The target is a bacterial acylphosphatase, with this sequence: MPTRKFEVKGRVQGVGFRWFTRTQAINLGLSGTTRNMLNGDVEVVLEGSDKDLAKMKSLLKKGPPSSRVDEVDSREVKEDLGLGFEILPTSSE

The starting binder is a nanobody, numbered sequentially along its chain: QVQLVESGGGLVQPGGSLRLSCVDSRSLLKHGEMNWYRQAPGKERELVAALFTNGIADYADSVKGRFTISRDNAKNTVYLQMRDLKPEDTAVYYCNLELFWPGLESPWGQGTQVTVSS

Co-folded model of the target and the binder:
């Protein structure tokens, strides 16, 4: 199954975005990770079917109630993801 | 109800030091990521330091080597030790605890002012 990296831009940190993302990924049975980035973005990496990844992108564009999502960029990546979904430490890269 | 309280700001000369404190009245530090943000007049709020549940920390390039984030879980307090302060560090500093826990948010407080000036 493909793996995609999403870069979520806007007022998206400090608003519960990573918990929101984890909840949606678990509900769809997707493996992946999320973390805050020092540039102000939220990063999400997901492995799943194209259909499920498109559904997740739509959910990320909406975000949790306290957020304002300005843009969601995505690209296919080669990353080894474990089973389940994990919130990772904030990173510069 | 106030959930996070920042303190320790003030006026300091270039090259000086300050230690900011952030007290979490709900005792939830181990359940999320603690962050320090700053906002200078006319600028967007920027993330300067983060401390994850397992103790991993990271810093903006502009403060690496000068700032250290730490916590004391027994006191429900997160610290930002700032050394070698520069005029560009002048800002209001906010702490934020982003919880990995359903139904809880950390409101943004009023922050603590840091002014670096001769």

Every structure and outcome here reflects how a computer model sees the interface, and none was measured at the bench.

We begin with P102Y in the binder's CDR3, where Pro102 rests against the target's Trp19. The candidate underperforms the starting design in silico by a wide margin, and the model cannot place it reliably. Proline may be shaping the loop, or tyrosine may be too large here.

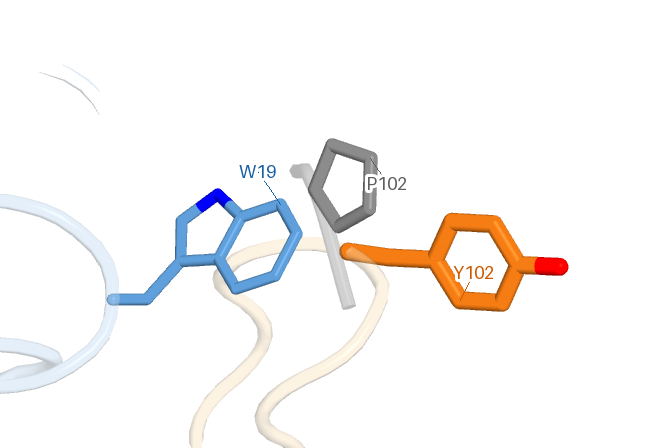
P102Y beside Trp19, with the old side chain in gray, the new one in orange and the target in blue. The close-ups each come from a single predicted structure, whose polar contacts are dashed; only those that persist from model to model count as bonds in the text.

Next is D58Y in CDR2. Asp58 touches the target's Leu38 and hydrogen-bonds to the backbone of its Ser92. The predicted effect is strongly negative, with no dependable binding mode. An aromatic ring may crowd this target loop.

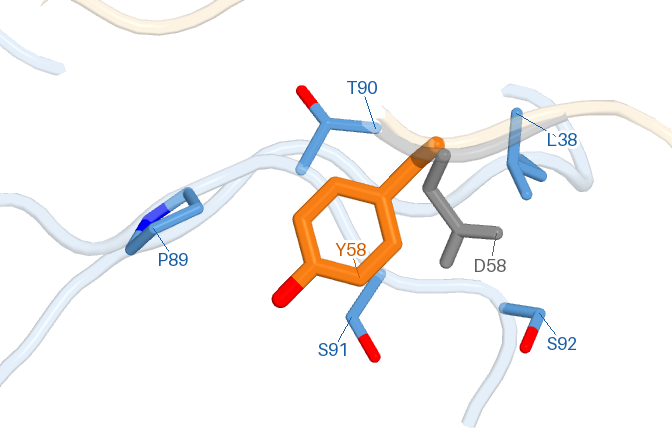
D58Y overlaid on the earlier pose, near target Leu38 and Pro89 through Ser92.

E33L changes CDR1, where Glu33 forms a salt bridge with the target's Arg18, lies against its Thr90, and hydrogen-bonds to that threonine's side chain and backbone. This candidate badly underperforms in silico. Its position on the target becomes uncertain, plausibly because leucine offers neither charge nor hydrogen bonding.

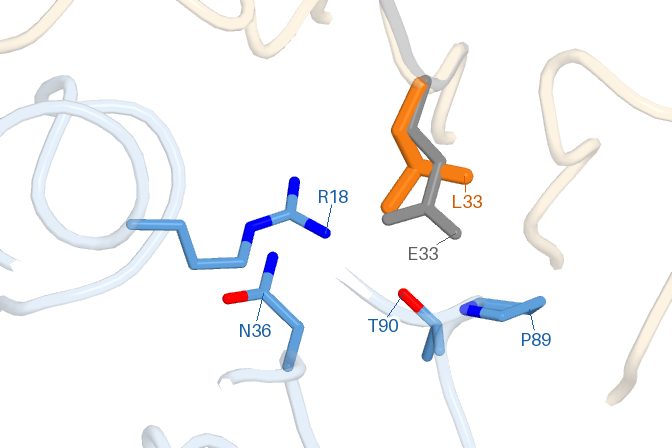
E33L overlaid on the earlier pose, near target Arg18 and Thr90.

With F52D we return to CDR2, where Phe52 covers the target's Ile87, Leu88 and Pro89. The predicted effect is sharply negative, and no convincing complex emerges. A carboxylate is probably costly to bury against such a hydrophobic patch.

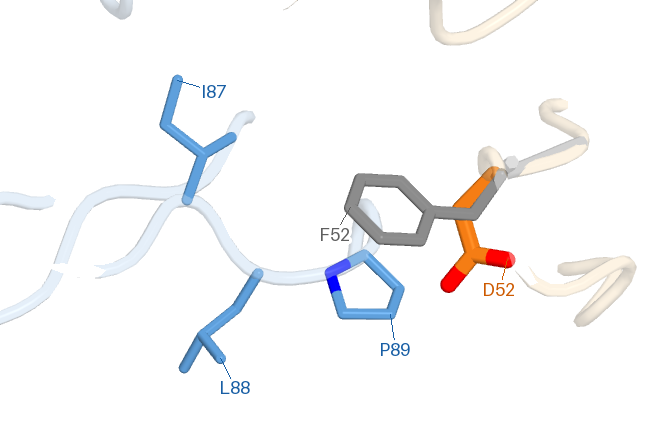
F52D overlaid on the earlier pose, with target Ile87, Leu88 and Pro89.

Now consider W101G in CDR3, where Trp101 only grazes the target's Trp19. The candidate outperforms the starting design in silico and becomes the parent sequence. The backbone of Gly101 hydrogen-bonds to Trp19, although the binder's Glu98 loses its bond to target Asn36. Glycine's flexibility may let the main chain approach more closely.

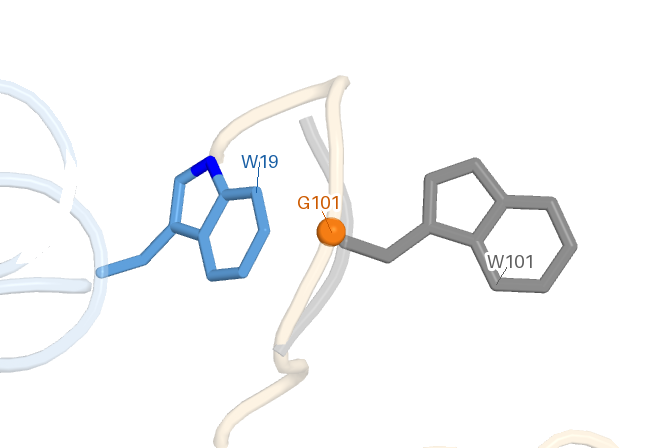
W101G next to the target's Trp19.

D58S replaces the aspartate that contacts the target's Leu38 and Ser92 backbone. Here the predicted effect is positive, so Ser58 joins Gly101 in the parent sequence. Serine trades those contacts for target Thr90, nestling against it and hydrogen-bonding to its backbone. Taken with the tyrosine result, this suggests room for a small polar group.

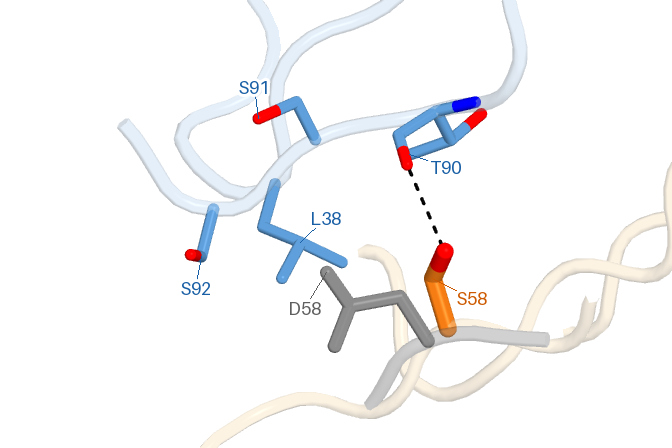
D58S with target Leu38, Thr90, Ser91 and Ser92.

The next candidate pairs E33Y with N96M. Glu33 engages the target's Arg18 and Thr90, while Asn96 in CDR3 now hydrogen-bonds to the backbone of target Gly14. In silico, the pair falls far short of the parent sequence and finds no reliable placement. Both mutations alter polar contacts, so we cannot apportion the blame.

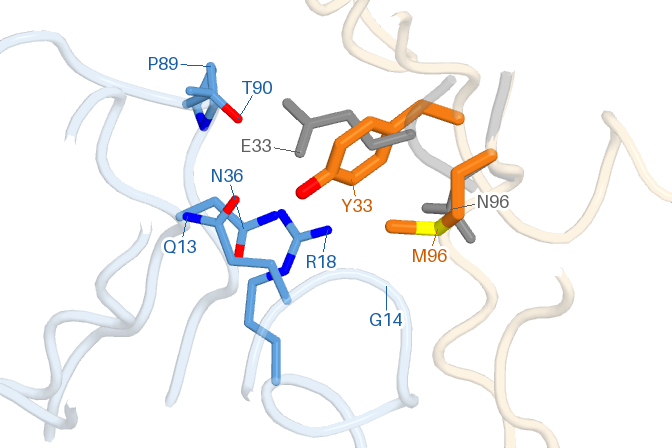
E33Y and N96M overlaid on the earlier pose, near target Gly14, Arg18 and Thr90.

K30R changes a CDR1 lysine with no persistent target contact. The predicted effect is neutral, and the parent sequence stands. Arginine keeps the charge and also stays clear of the target, which probably explains the tie.

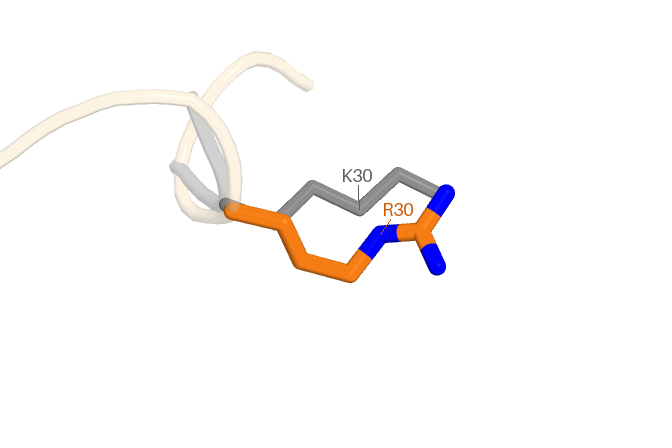
K30R, with no target residue close enough to draw.

L29S changes the neighboring leucine, which also lacks a lasting contact. This candidate performs about level with the parent sequence and is not retained. Serine gains no partner, so polarity here seems to matter little.

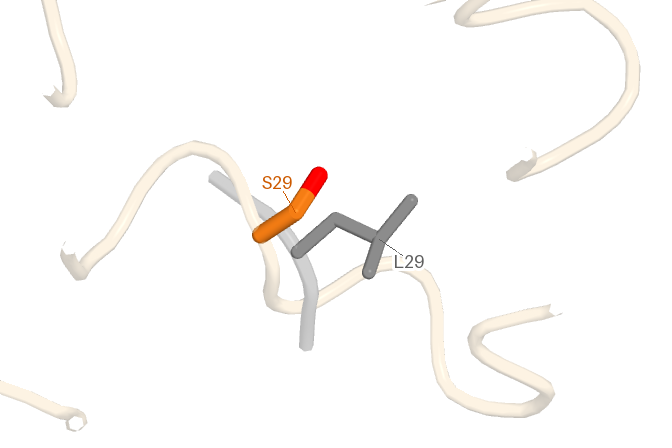
L29S, with no target residue within drawing range.

F52M and G101D come together. Phe52 lies across the target's Ile87 to Pro89, and Gly101 bonds through its backbone to target Trp19. The combination heavily underperforms in silico. Met52 reaches only Pro89, Asp101 holds no stable contact, and Glu33 loses its hydrogen bonds to Thr90. The binder's Leu47 shifts from target Leu38 to Thr90, while its Asn96 and Pro102 gain packing against target Gly14 and Phe20, respectively. These gains apparently cannot offset the losses, and either mutation could be responsible.

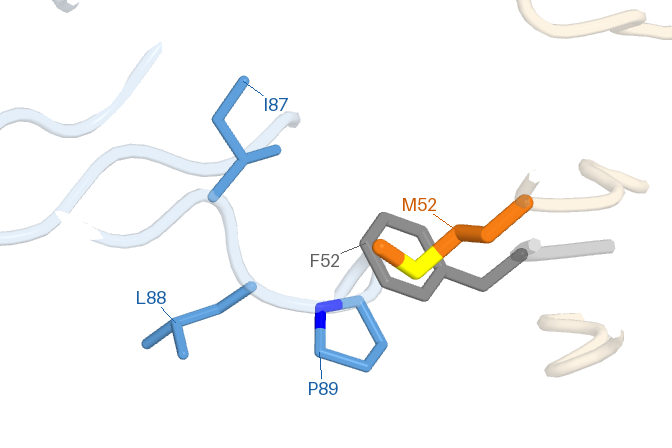
F52M against target Ile87, Leu88 and Pro89.

E33L comes up again, now in the parent sequence carrying Ser58 and Gly101, where Glu33 still holds the target's Arg18 and Thr90. Once more the predicted effect is strongly negative, with no trustworthy pose. The improvements elsewhere do not seem to replace this polar anchor.

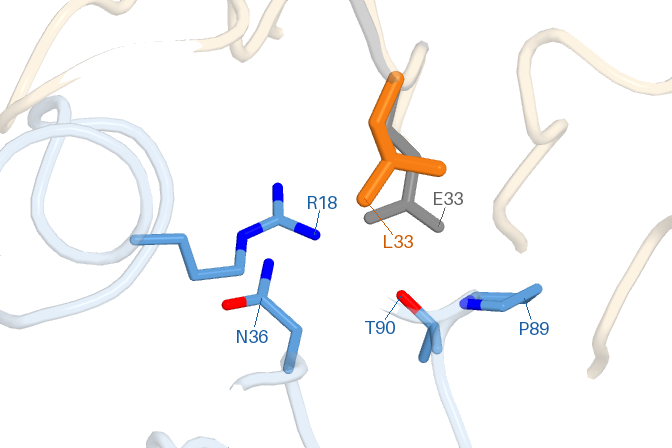
E33L overlaid on the parent sequence's pose, near target Arg18, Asn36 and Thr90.

E33S puts a small hydroxyl side chain in place of that same partner of Arg18 and Thr90. It underperforms severely in silico, and the model settles on no clear arrangement. Polarity alone appears insufficient, since serine lacks both the reach and the charge of glutamate.

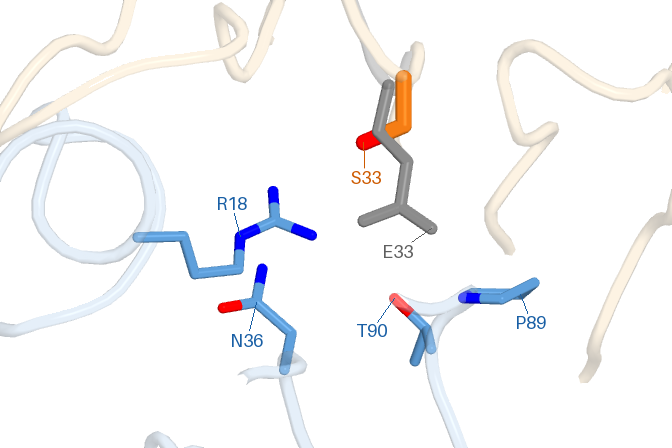
E33S overlaid on the earlier pose, near target Arg18 and Thr90.

We turn to E98L in CDR3. Glu98 hydrogen-bonds to the target's backbone at Gly14, Gly16 and Phe17, sits against both glycines, and forms a salt bridge with Arg18. The predicted effect is large and negative, leaving the complex poorly defined. Backbone amides beside an arginine make a natural site for an anion, which leucine presumably cannot satisfy.

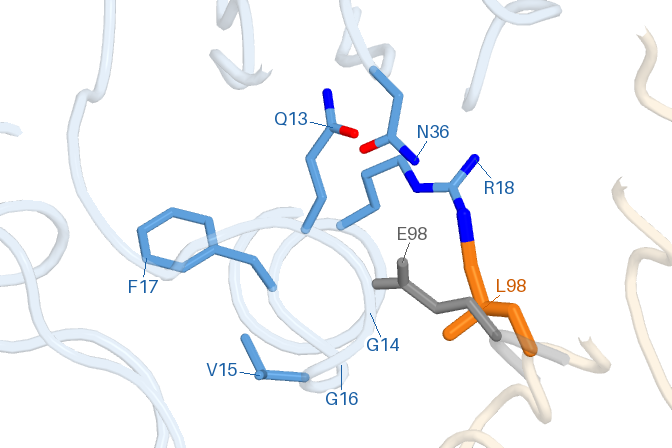
E98L with target Gln13 through Arg18 and Asn36.

K30R now accompanies G101W. Lys30 has no regular partner, while Gly101 makes its backbone bond to the target's Trp19. The candidate underperforms the parent sequence in silico. Arg30 remains unengaged, Trp101 merely brushes Trp19, and the binder's Asn96 loses its bond to target Gly14. Because K30R alone was neutral, the returning tryptophan is the likely cause.

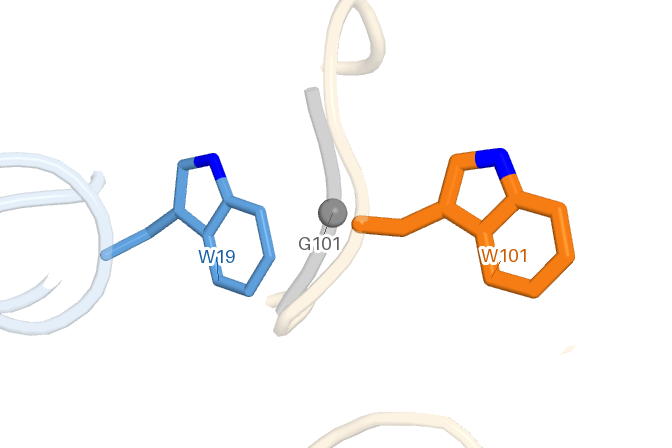
G101W beside the target's Trp19.

F52S shortens the side chain covering the target's Ile87, Leu88 and Pro89. The predicted effect is negative, though milder than with aspartate. Ser52 retains only Pro89, suggesting that a small neutral residue leaves the patch underfilled but avoids burying a charge.

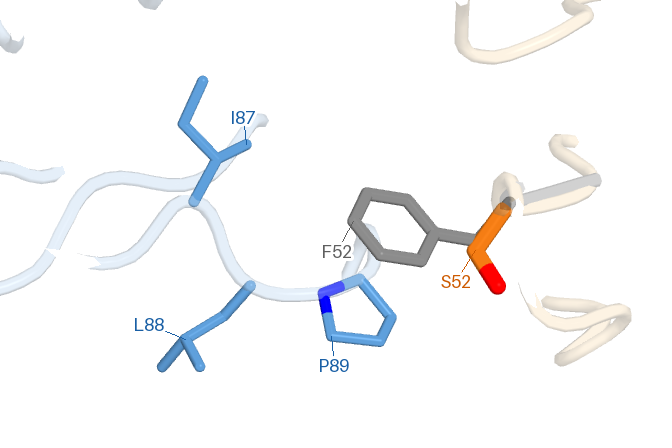
F52S with target Ile87, Leu88 and Pro89.

T53S in CDR2 arrives with L104G in CDR3, and neither original residue contacts the target consistently. Together they outperform the parent sequence in silico, and both are carried forward. Ser53 stays unengaged, and Gly104 lightly touches target Gly16 and Trp19. The binder's Ser106 now hydrogen-bonds to the target's Gly14 backbone and leans on Val15. Meanwhile, Asn96 loses its bond to Gly14, Glu98 its packing there, and Pro102 its contact with Trp19. CDR3 may be settling differently, but neither mutation is tested alone.

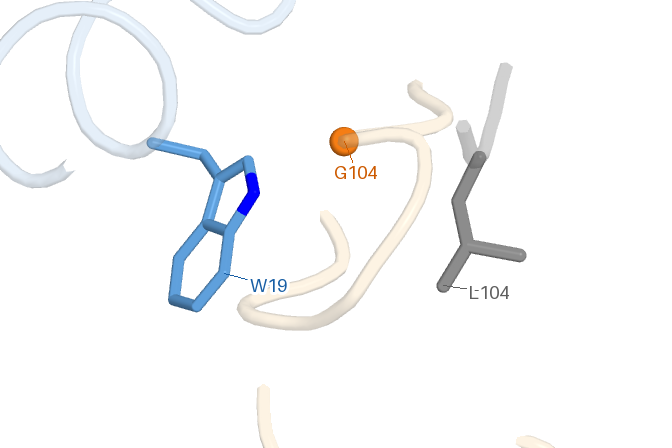
L104G near the target's Trp19.

A50H and Y59V both alter CDR2, where Ala50 sits against the target's Thr90 and Tyr59 just skims its Leu38. The predicted effect is steeply negative, with no credible docking, so neither is kept. Histidine might crowd Thr90, or valine might remove support for the loop; this pair cannot tell us which.

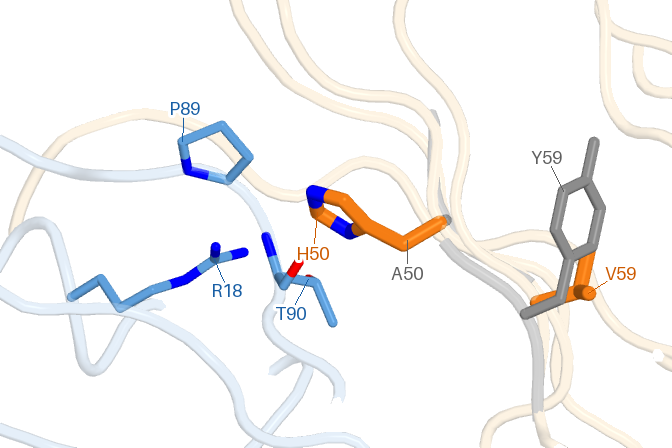
A50H and Y59V overlaid on the earlier pose, near target Arg18, Pro89 and Thr90.

The best design therefore carries T53S, D58S, W101G and L104G. It far outperforms the start in silico, with a confidently modelled interface.

Its sequence is: QVQLVESGGGLVQPGGSLRLSCVDSRSLLKHGEMNWYRQAPGKERELVAALFSNGIASYADSVKGRFTISRDNAKNTVYLQMRDLKPEDTAVYYCNLELFGPGGESPWGQGTQVTVSS

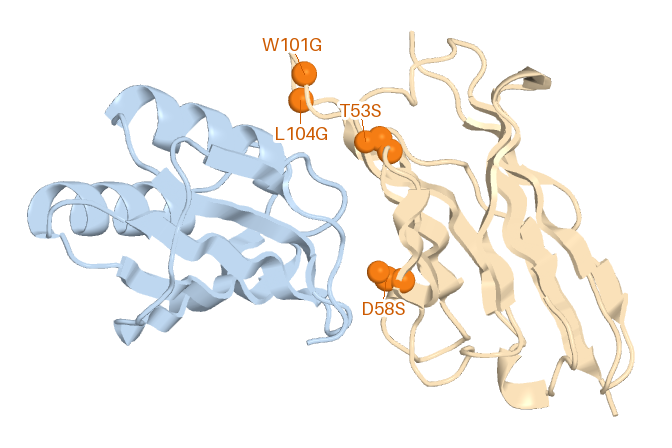
The final complex, with the target in pale blue, the binder in pale orange and the mutated side chains as orange spheres.

So what does this target want? The predictions favor glutamates at binder positions 33 and 98, both pairing with target Arg18, one also bonding to Thr90 and the other to the backbone of Gly14, Gly16 and Phe17. They favor a large hydrophobic side chain, here Phe52, over the target's Ile87 to Pro89, a small polar Ser58 beside its Thr90, and a flexible Gly101 beside its Trp19. Ser53 and Gly104 are supported only as a pair.

Other binder residues complete the modelled interface, though none is varied alone: Phe100 lies against Arg18, Trp19 and Ile87, Ser106 and Trp108 against Gly14, Leu47 against Leu38, Ala50 against Thr90, and Ile56 against Pro89, while Tyr37 bonds to Gln13. Binder positions 29 and 30 appear tolerant. The predictions argue against removing either glutamate, putting a small or acidic residue at 52, or placing tyrosine at 58 or 102 or tryptophan at 101.